The target is a LuxR family regulatory protein from Thermoflexibacter ruber.

Target sequence: MLNPANPLTKTEQRIFEVIGSGIISNKAIGNRLSISQHTVKNHKENIKQKLKLTTCQELLELAVQSKQFSPEEKTEE

Starting nanobody binder, numbered sequentially: QVQLQESGGGLVQPGGSLRLSCAASGSTSSILFRGWYRQPPGKQREWVATIASDGRTFYADSVKGRFAISRDNAKNTVYLQMNDLKPEDTAVYYCNAQSEDDDSWGQGTQVTVSS

This is the structural model for those sequences.
Amino acid sequence: MLNPANPLTKTEQRIFEVIGSGIISNKAIGNRLSISQHTVKNHKENIKQKLKLTTCQELLELAVQSKQFSPEEKTEE
Amino acid sequence: QVQLQESGGGLVQPGGSLRLSCAASGSTSSILFRGWYRQPPGKQREWVATIASDGRTFYADSVKGRFAISRDNAKNTVYLQMNDLKPEDTAVYYCNAQSEDDDSWGQGTQVTVSS
């Protein structure tokens, strides 16, 4: 089911959730998810574009807020 | 390359306070985020707090309202003020610095909250 408030692909959502735990560097995200840091960089740009963000600070802020307002465990369906 | 040195850990009773410091040296101009993580005994490392280069601060739910992150740019140092400490705050605390591409970590400082 499409969620208009969450336009992210499954991989983008995984990256977004890692960022919500305070991890922003491309290398650290890539190590956590076993993907290259170049791939992470591209996904982060797509996430920022889709969410209409311009900076990594905005991305971290939104990711942290989204994780903290989850009413359940931090698992994605 | 960035080097980080934590200090300020120790033993404290429940309800007490500690202030941790994290001095940075080396090539610090590309750092976007400075932060604190902790590893409780037998558990995975978990995020505690972050301060961004633009001054915004972020906290994990478990410490919000009790911990405050701040910085002194002249000393290239980030602080974590920990108030109302609880036994579950017992952990090795690590400071961290992140650029867009890379991150660096300190060696850790032990905080023990016990009667």
């Amino acid at each position: 089911m499409l969620n208009p408030a969450n336009p992210l692909t499954k991989t983008e959502q995984r990256i977004f959730e890692v960022i919500g735990s305070g991890i922003i560097s491309n290398k650290a995200i890539g190590n956590r998810l076993s993907i290259s840091q170049h791939t992470v960089k591209n996904h982060k740009e797509n996430i920022k574009q889709k969410l209409k963000l311009t900076t990594c600070q905005e991305l971290l802020e939104l990711a942290v807020q989204s994780k903290q307002f989850s009413p359940e465990e931090k698992t994605e369906e | 390359q960035v080097q980080l040195q934590e200090s300020g850990g120790g033993l404290v009773q429940p309800g007490g306070s500690l202030r941790l410091s994290c001095a940075a040296s080396g090539s610090t101009s590309s750092i976007l985020f400075r932060g604190w993580y902790r590893q409780p005994p037998g558990k995975q490392r978990e995020w505690v707090a972050t301060i961004a280069s633009d001054g915004r601060t972020f906290y994990a739910d478990s410490v919000k309202g009790r911990f405050a992150i701040s910085r002194d740019n002249a000393k290239n140092t980030v602080y974590l003020q920990m108030n109302d400490l609880k036994p579950e705050d017992t952990a090795v605390y690590y400071c961290n610095a992140q650029s867009e591409d890379d991150d660096s970590w300190g060696q850790g400082t032990q905080v023990t909250v016990s009667s």

All structures here are modeled, so every effect on binding is a prediction rather than a measurement.

## Variant 1

Q: With the starting binder as the reference, what do Phe58→Tyr in CDR2 and Gln98→Asn in CDR3 do?

A: They are predicted to destabilize the complex greatly. In the reference, Phe58 rests against target Leu60 and Glu61, while Gln98 hydrogen-bonds to the target backbone at Gly22, Ile24 and Ser25. The variant cannot be placed reliably, so its contacts offer no explanation.

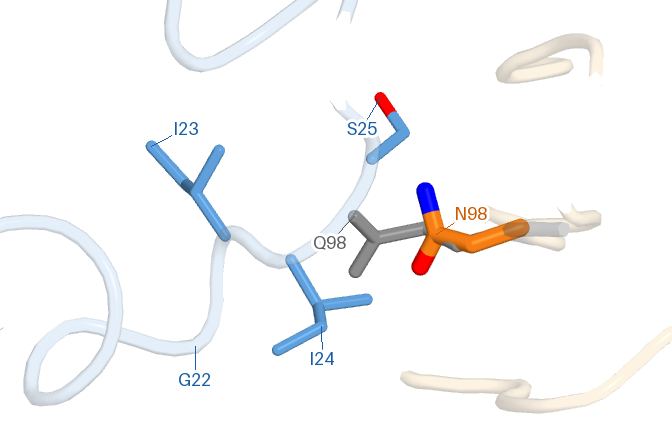
Gln98→Asn overlaid on the reference pose, with the old side chain gray, the new one orange and target Gly22 through Ser25 blue. Dashes in these pictures mark polar contacts in a single prediction; the description keeps to bonds found in a majority of the models.

## Variant 2

Q: What follows from Asp54→Ser in CDR2 and Ser99→Asp in CDR3?

A: Destabilization is predicted. Binder position 54 trades packing against target Gln57 for a hydrogen bond, and binder Ala52 gains contact with that glutamine. Position 99 still only grazes the target. These contacts do not explain the loss.

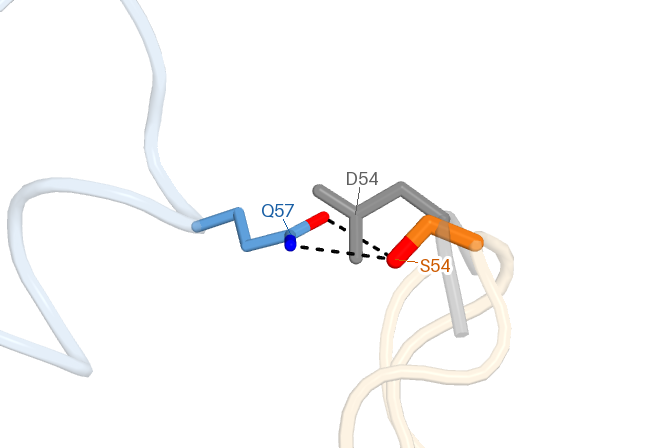
Asp54→Ser beside target Gln57.

## Variant 3

Q: How does the binder fare with Asp54→His and, in CDR3, Asp103→Tyr?

A: The pair is predicted to destabilize the complex. His54 keeps the contact with target Gln57. Where Asp103 hardly reaches the target, Tyr103 lies against target Lys27 and Ala28 and hydrogen-bonds to Asn31. Losing two negative charges may outweigh the added contact.

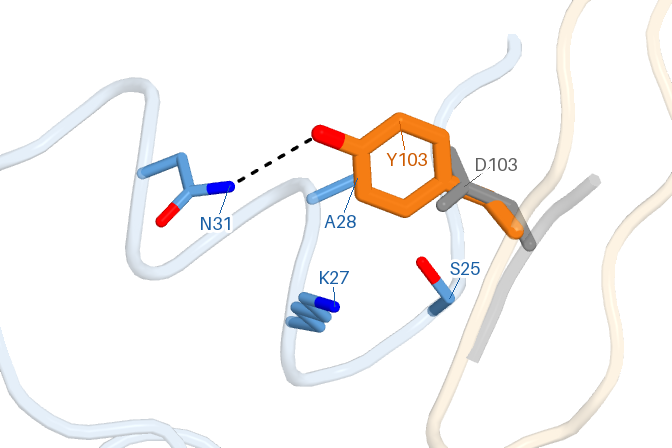
Asp103→Tyr with target Ser25, Lys27, Ala28 and Asn31.

## Variant 4

Q: What about Arg56→Leu in CDR2 with Asp102→Thr in CDR3?

A: A less stable complex is predicted. Salt bridges disappear between binder Arg56 and target Glu61, and between binder Asp102 and target Lys27. The neutral replacements scarcely reach those partners, suggesting that charge pairing matters at one or both sites.

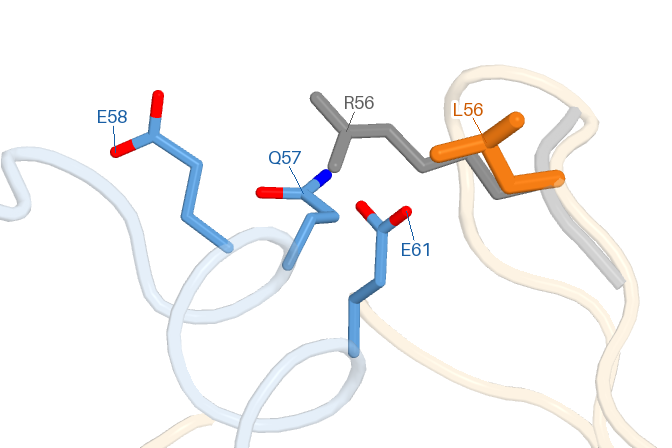
Arg56→Leu near target Gln57, Glu58 and Glu61.

## Variant 5

Q: What happens when the binder combines Asp54→Ser with Asp103→Glu?

A: These edits are predicted to destabilize the complex. The longer Glu103 reaches target Ala28, but Ser54 retains little of the aspartate's contact with target Gln57, possibly the costlier change.

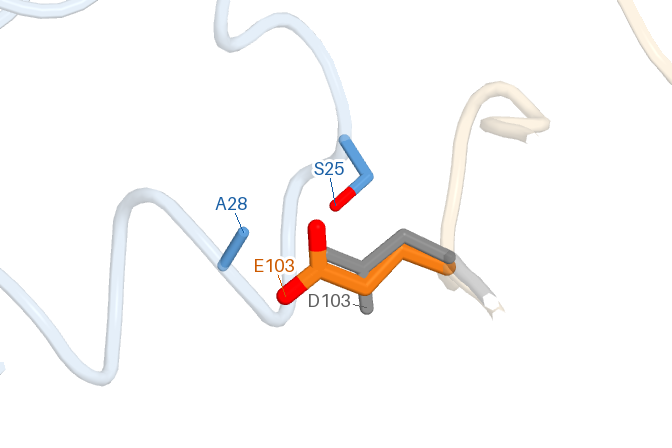
Asp103→Glu beside target Ser25 and Ala28.

## Variant 6

Q: How do the CDR3 edits Gln98→His and Asp101→Glu compare with the reference?

A: They are expected to destabilize the complex. Glu101 keeps the aspartate's hydrogen bonds and adds a salt bridge to target Lys41. His98 still touches target Ile24 but lacks the glutamine's bonds to the target backbone, a loss that seems uncompensated here.

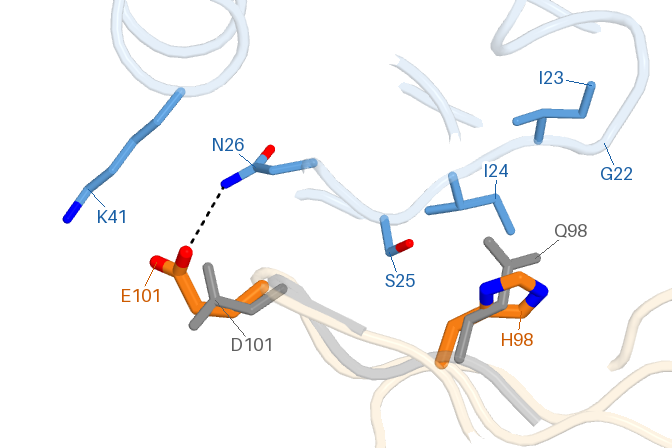
Gln98→His and Asp101→Glu with target Gly22 through Asn26 and Lys41.

## Variant 7

Q: What is the effect of Phe33→Leu in CDR1 together with Gln98→Ser?

A: Strong destabilization is predicted. Binder Phe33 ordinarily sits against target Ile24, Cys56, Gln57 and Leu60. Smaller side chains might underfill this largely nonpolar patch and miss the nearby backbone, but no dependable pose is available to check.

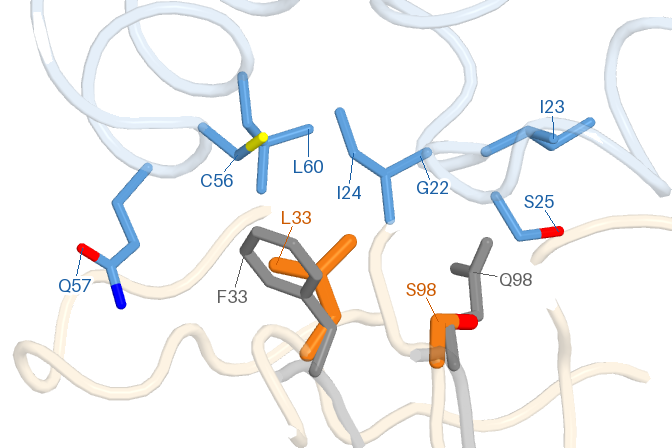
Phe33→Leu and Gln98→Ser with target Ile24, Ser25, Cys56, Gln57 and Leu60.

## Variant 8

Q: What do Arg56→Lys and Phe58→Tyr do in CDR2?

A: They are predicted to stabilize the complex, and this variant replaces the start as the reference. Lys56 preserves the salt bridge to target Glu61, and Tyr58 preserves ring packing against target Leu60 and Glu61. Target Gln57 now hydrogen-bonds to binder Asp54 instead of Ser53 and touches binder Ala52. The pair may refine the loop's fit while conserving its chemistry.

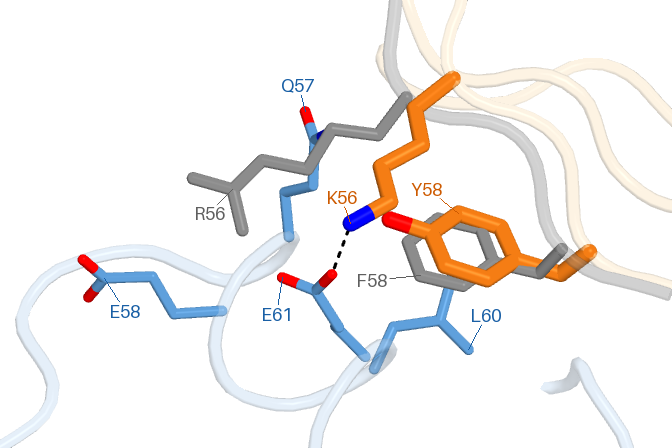
Arg56→Lys and Phe58→Tyr with target Gln57, Glu58, Leu60 and Glu61.

## Variant 9

Q: How does this binder respond to Asp54→Tyr and Ser99→Phe?

A: The edits are predicted to destabilize the complex sharply. Tyr54 lies against target Gln57 without the aspartate's hydrogen bond, and binder Ala52 loses its contact there. Phe99 only brushes target Ile24 and Ser25, so its ring probably offers little in return.

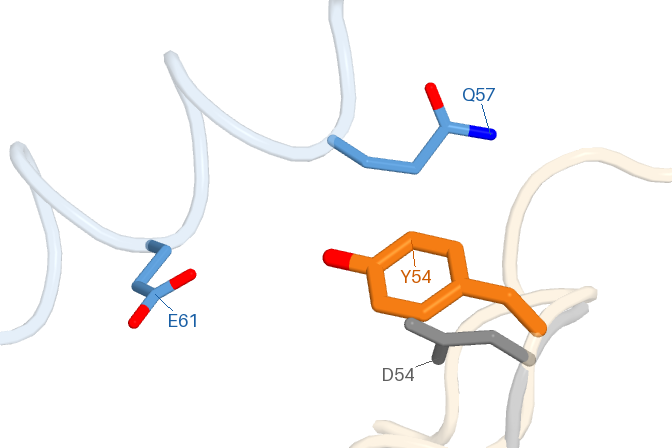
Asp54→Tyr near target Gln57 and Glu61.

## Variant 10

Q: What results from Ser99→Asp and Asp101→Glu in CDR3?

A: Stabilization is predicted, and both edits join the reference. Asp99 remains peripheral, while Glu101 keeps hydrogen bonds to target Asn26 and the Lys27 backbone. Binder Glu100 gains a backbone hydrogen bond to target Asn26. The loop may sit better, though neither edit can be credited alone.

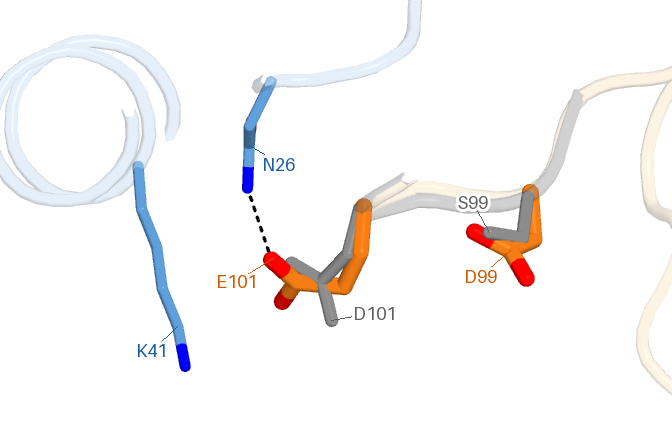
Ser99→Asp and Asp101→Glu with target Asn26 and Lys41.

## Variant 11

Q: What if the binder takes Tyr58→Arg and Gln98→Asp?

A: The prediction is a far less stable complex. Arg58 forms salt bridges with target Glu58 and Glu61 but gives up the tyrosine's packing against target Leu60 and hydrogen bond to Gln57. Asp98, lacking an amide donor, loses the bonds to the target backbone. The pose shifts and binder Phe33 leaves target Leu60, so the new charge pairs apparently cannot repay the disruption.

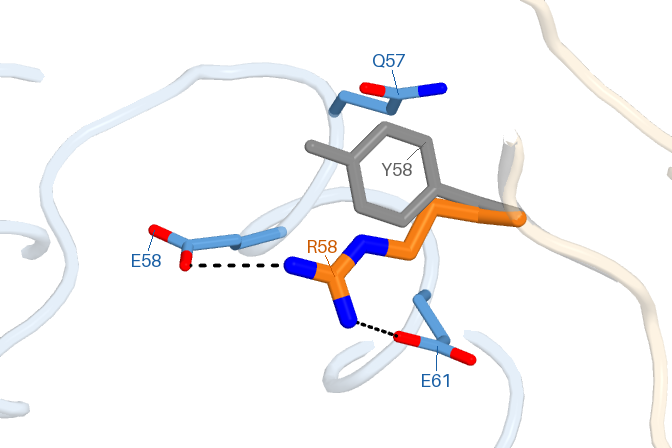
Tyr58→Arg near target Gln57, Glu58 and Glu61, with the old binder overlaid on the new pose.

## Variant 12

Q: How do Leu32→Val in CDR1 and Glu101→Asp in CDR3 fare?

A: Together they are predicted to destabilize the complex. Val32, like the leucine, just grazes target Cys56, and Asp101 retains the bonds to target Asn26 and Lys27. The contacts leave this result unexplained.

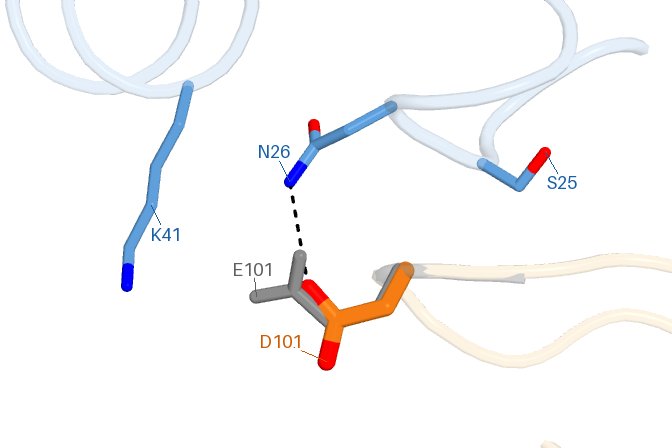
Glu101→Asp with target Ser25, Asn26 and Lys41.

## Variant 13

Q: What comes of Phe33→Tyr in CDR1 with Ala52→Arg in CDR2?

A: Severe destabilization is predicted. Both original residues touch target Gln57, so enlarging them could crowd that spot. This remains conjecture because the variant has no trustworthy pose.

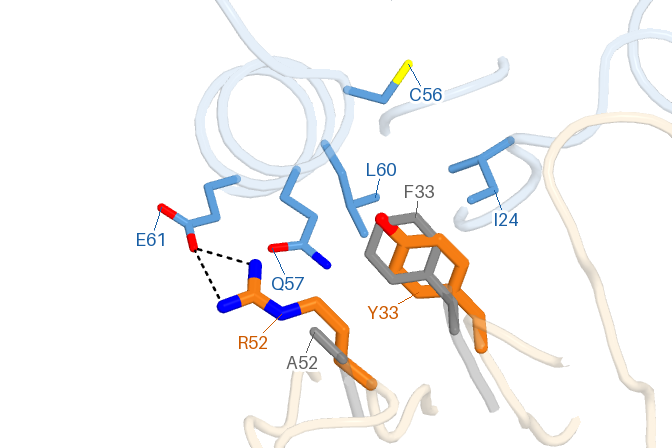
Phe33→Tyr and Ala52→Arg with target Ile24, Cys56, Gln57, Leu60 and Glu61.

## Variant 14

Q: What do the binder edits Leu32→Lys and Gln98→Asn produce?

A: They are predicted to stabilize the complex, and both enter the reference. Lys32 makes no lasting target contact, and Asn98 exchanges the glutamine's backbone bonds for packing against target Ser25. Binder Asp102 gains packing against target Lys27, and binder Asp103 hydrogen-bonds to target Ser25, although binder Glu100 loses a salt bridge to target Lys48. Adjustments along CDR3 may compensate for the lost bonds. Asn98 also appears in variant 1, so context seems to matter.

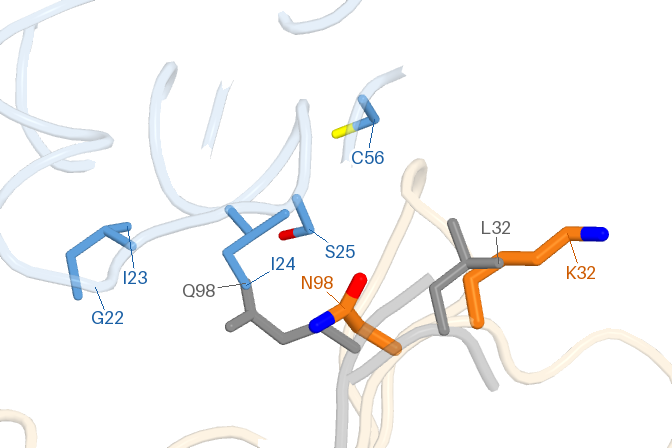
Leu32→Lys and Gln98→Asn with target Gly22 through Ser25 and Cys56.

## Variant 15

Q: How does the binder do with Phe33→Tyr and Asn98→His?

A: A large loss of stability is predicted. Tyr33 hydrogen-bonds to the backbone of target Gln57 but leaves Ile24, which binder His98 now touches. CDR3 gains bonds to target Gln37, while binder Asp102 loses its salt bridge to target Lys27. The extra hydroxyl may suit the nonpolar patch poorly, though histidine could also contribute.

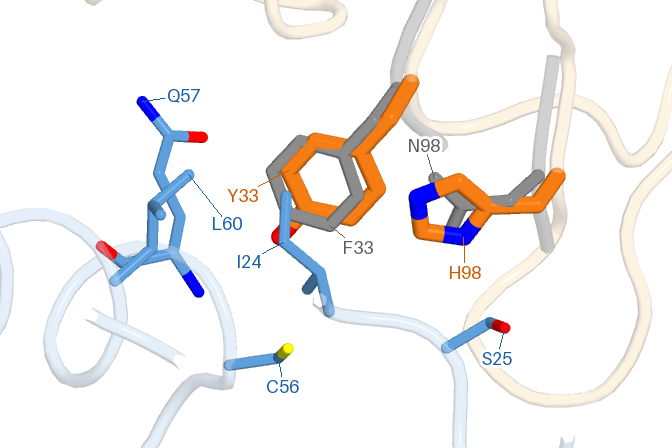
Phe33→Tyr and Asn98→His with target Ile24, Ser25, Cys56, Gln57 and Leu60.

## Variant 16

Q: What happens with Phe33→Met in CDR1 and Thr50→Tyr in CDR2?

A: The pair is predicted to destabilize the complex greatly. Met33 loses the ring's contacts with target Ile24 and Cys56. Tyr50 covers that isoleucine more fully than threonine does, but binder Asp54 and Tyr58 lose their hydrogen bonds to target Gln57. Redistributing bulk appears to disturb CDR2's fit.

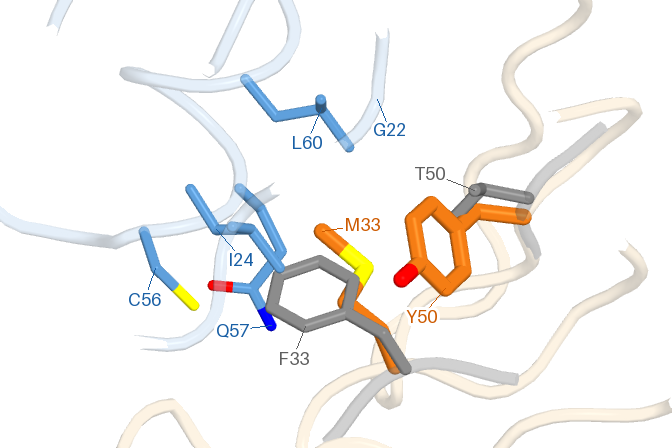
Phe33→Met and Thr50→Tyr with target Gly22, Ile24, Cys56, Gln57 and Leu60.

## Variant 17

Q: What follows from Phe33→Ile in CDR1 and Glu100→Trp in CDR3?

A: They are predicted to destabilize the complex. Ile33 hardly reaches the target. Trp100 keeps the glutamate's contact with target Cys56 and extends over Ile24, Gln57 and Leu60. A ring supplied from another loop may only partly replace binder Phe33.

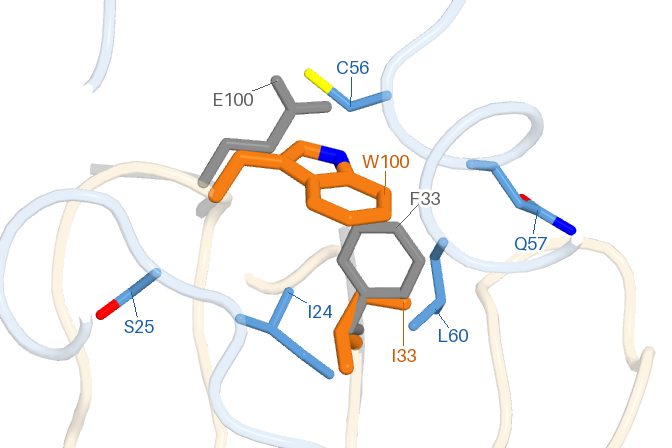
Phe33→Ile and Glu100→Trp with target Ile24, Ser25, Cys56, Gln57 and Leu60.

## What the predictions favor

The best design is variant 14, predicted to form a far more stable complex than the start. It carries Leu32→Lys, Arg56→Lys, Phe58→Tyr, Gln98→Asn, Ser99→Asp and Asp101→Glu.

Final sequence: QVQLQESGGGLVQPGGSLRLSCAASGSTSSIKFRGWYRQPPGKQREWVATIASDGKTYYADSVKGRFAISRDNAKNTVYLQMNDLKPEDTAVYYCNANDEEDDSWGQGTQVTVSS

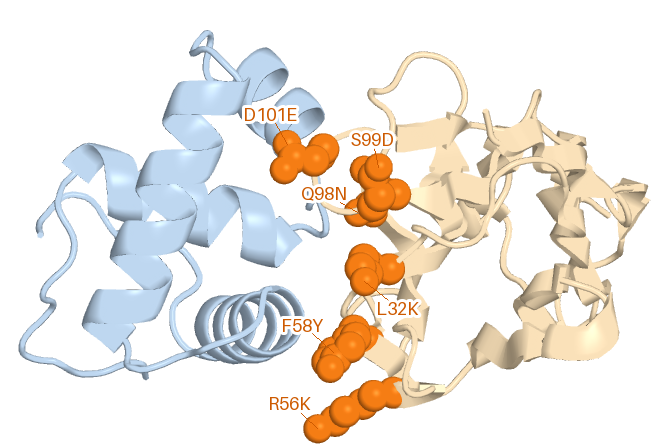
The final complex, with the target pale blue, the binder pale orange and side chains that differ from the start as orange spheres.

The predictions favor phenylalanine at binder position 33, against target Ile24, Cys56, Gln57 and Leu60. Every variant replacing it fares worse, though each also carries another edit. In CDR2, they favor Asp54 and an aromatic Tyr58 hydrogen-bonding to target Gln57, with a positive residue at binder position 56 facing target Glu61.

In CDR3, they favor an amide at 98 followed by an acidic stretch. Binder positions 100 and 101 bond to the target backbone at Asn26 and Lys27, while binder Glu101 and Asp102 pair with target Lys41 and Lys27, respectively. The binder framework contributes too, though it is never edited: Tyr37 and Trp47 meet the target around Gly22, and Asp61 and Lys64 bond to target Gln68.

The predictions discourage removing the salt-bridging charges, adding bulk around target Gln57, and trading established ring packing for extra polar contacts.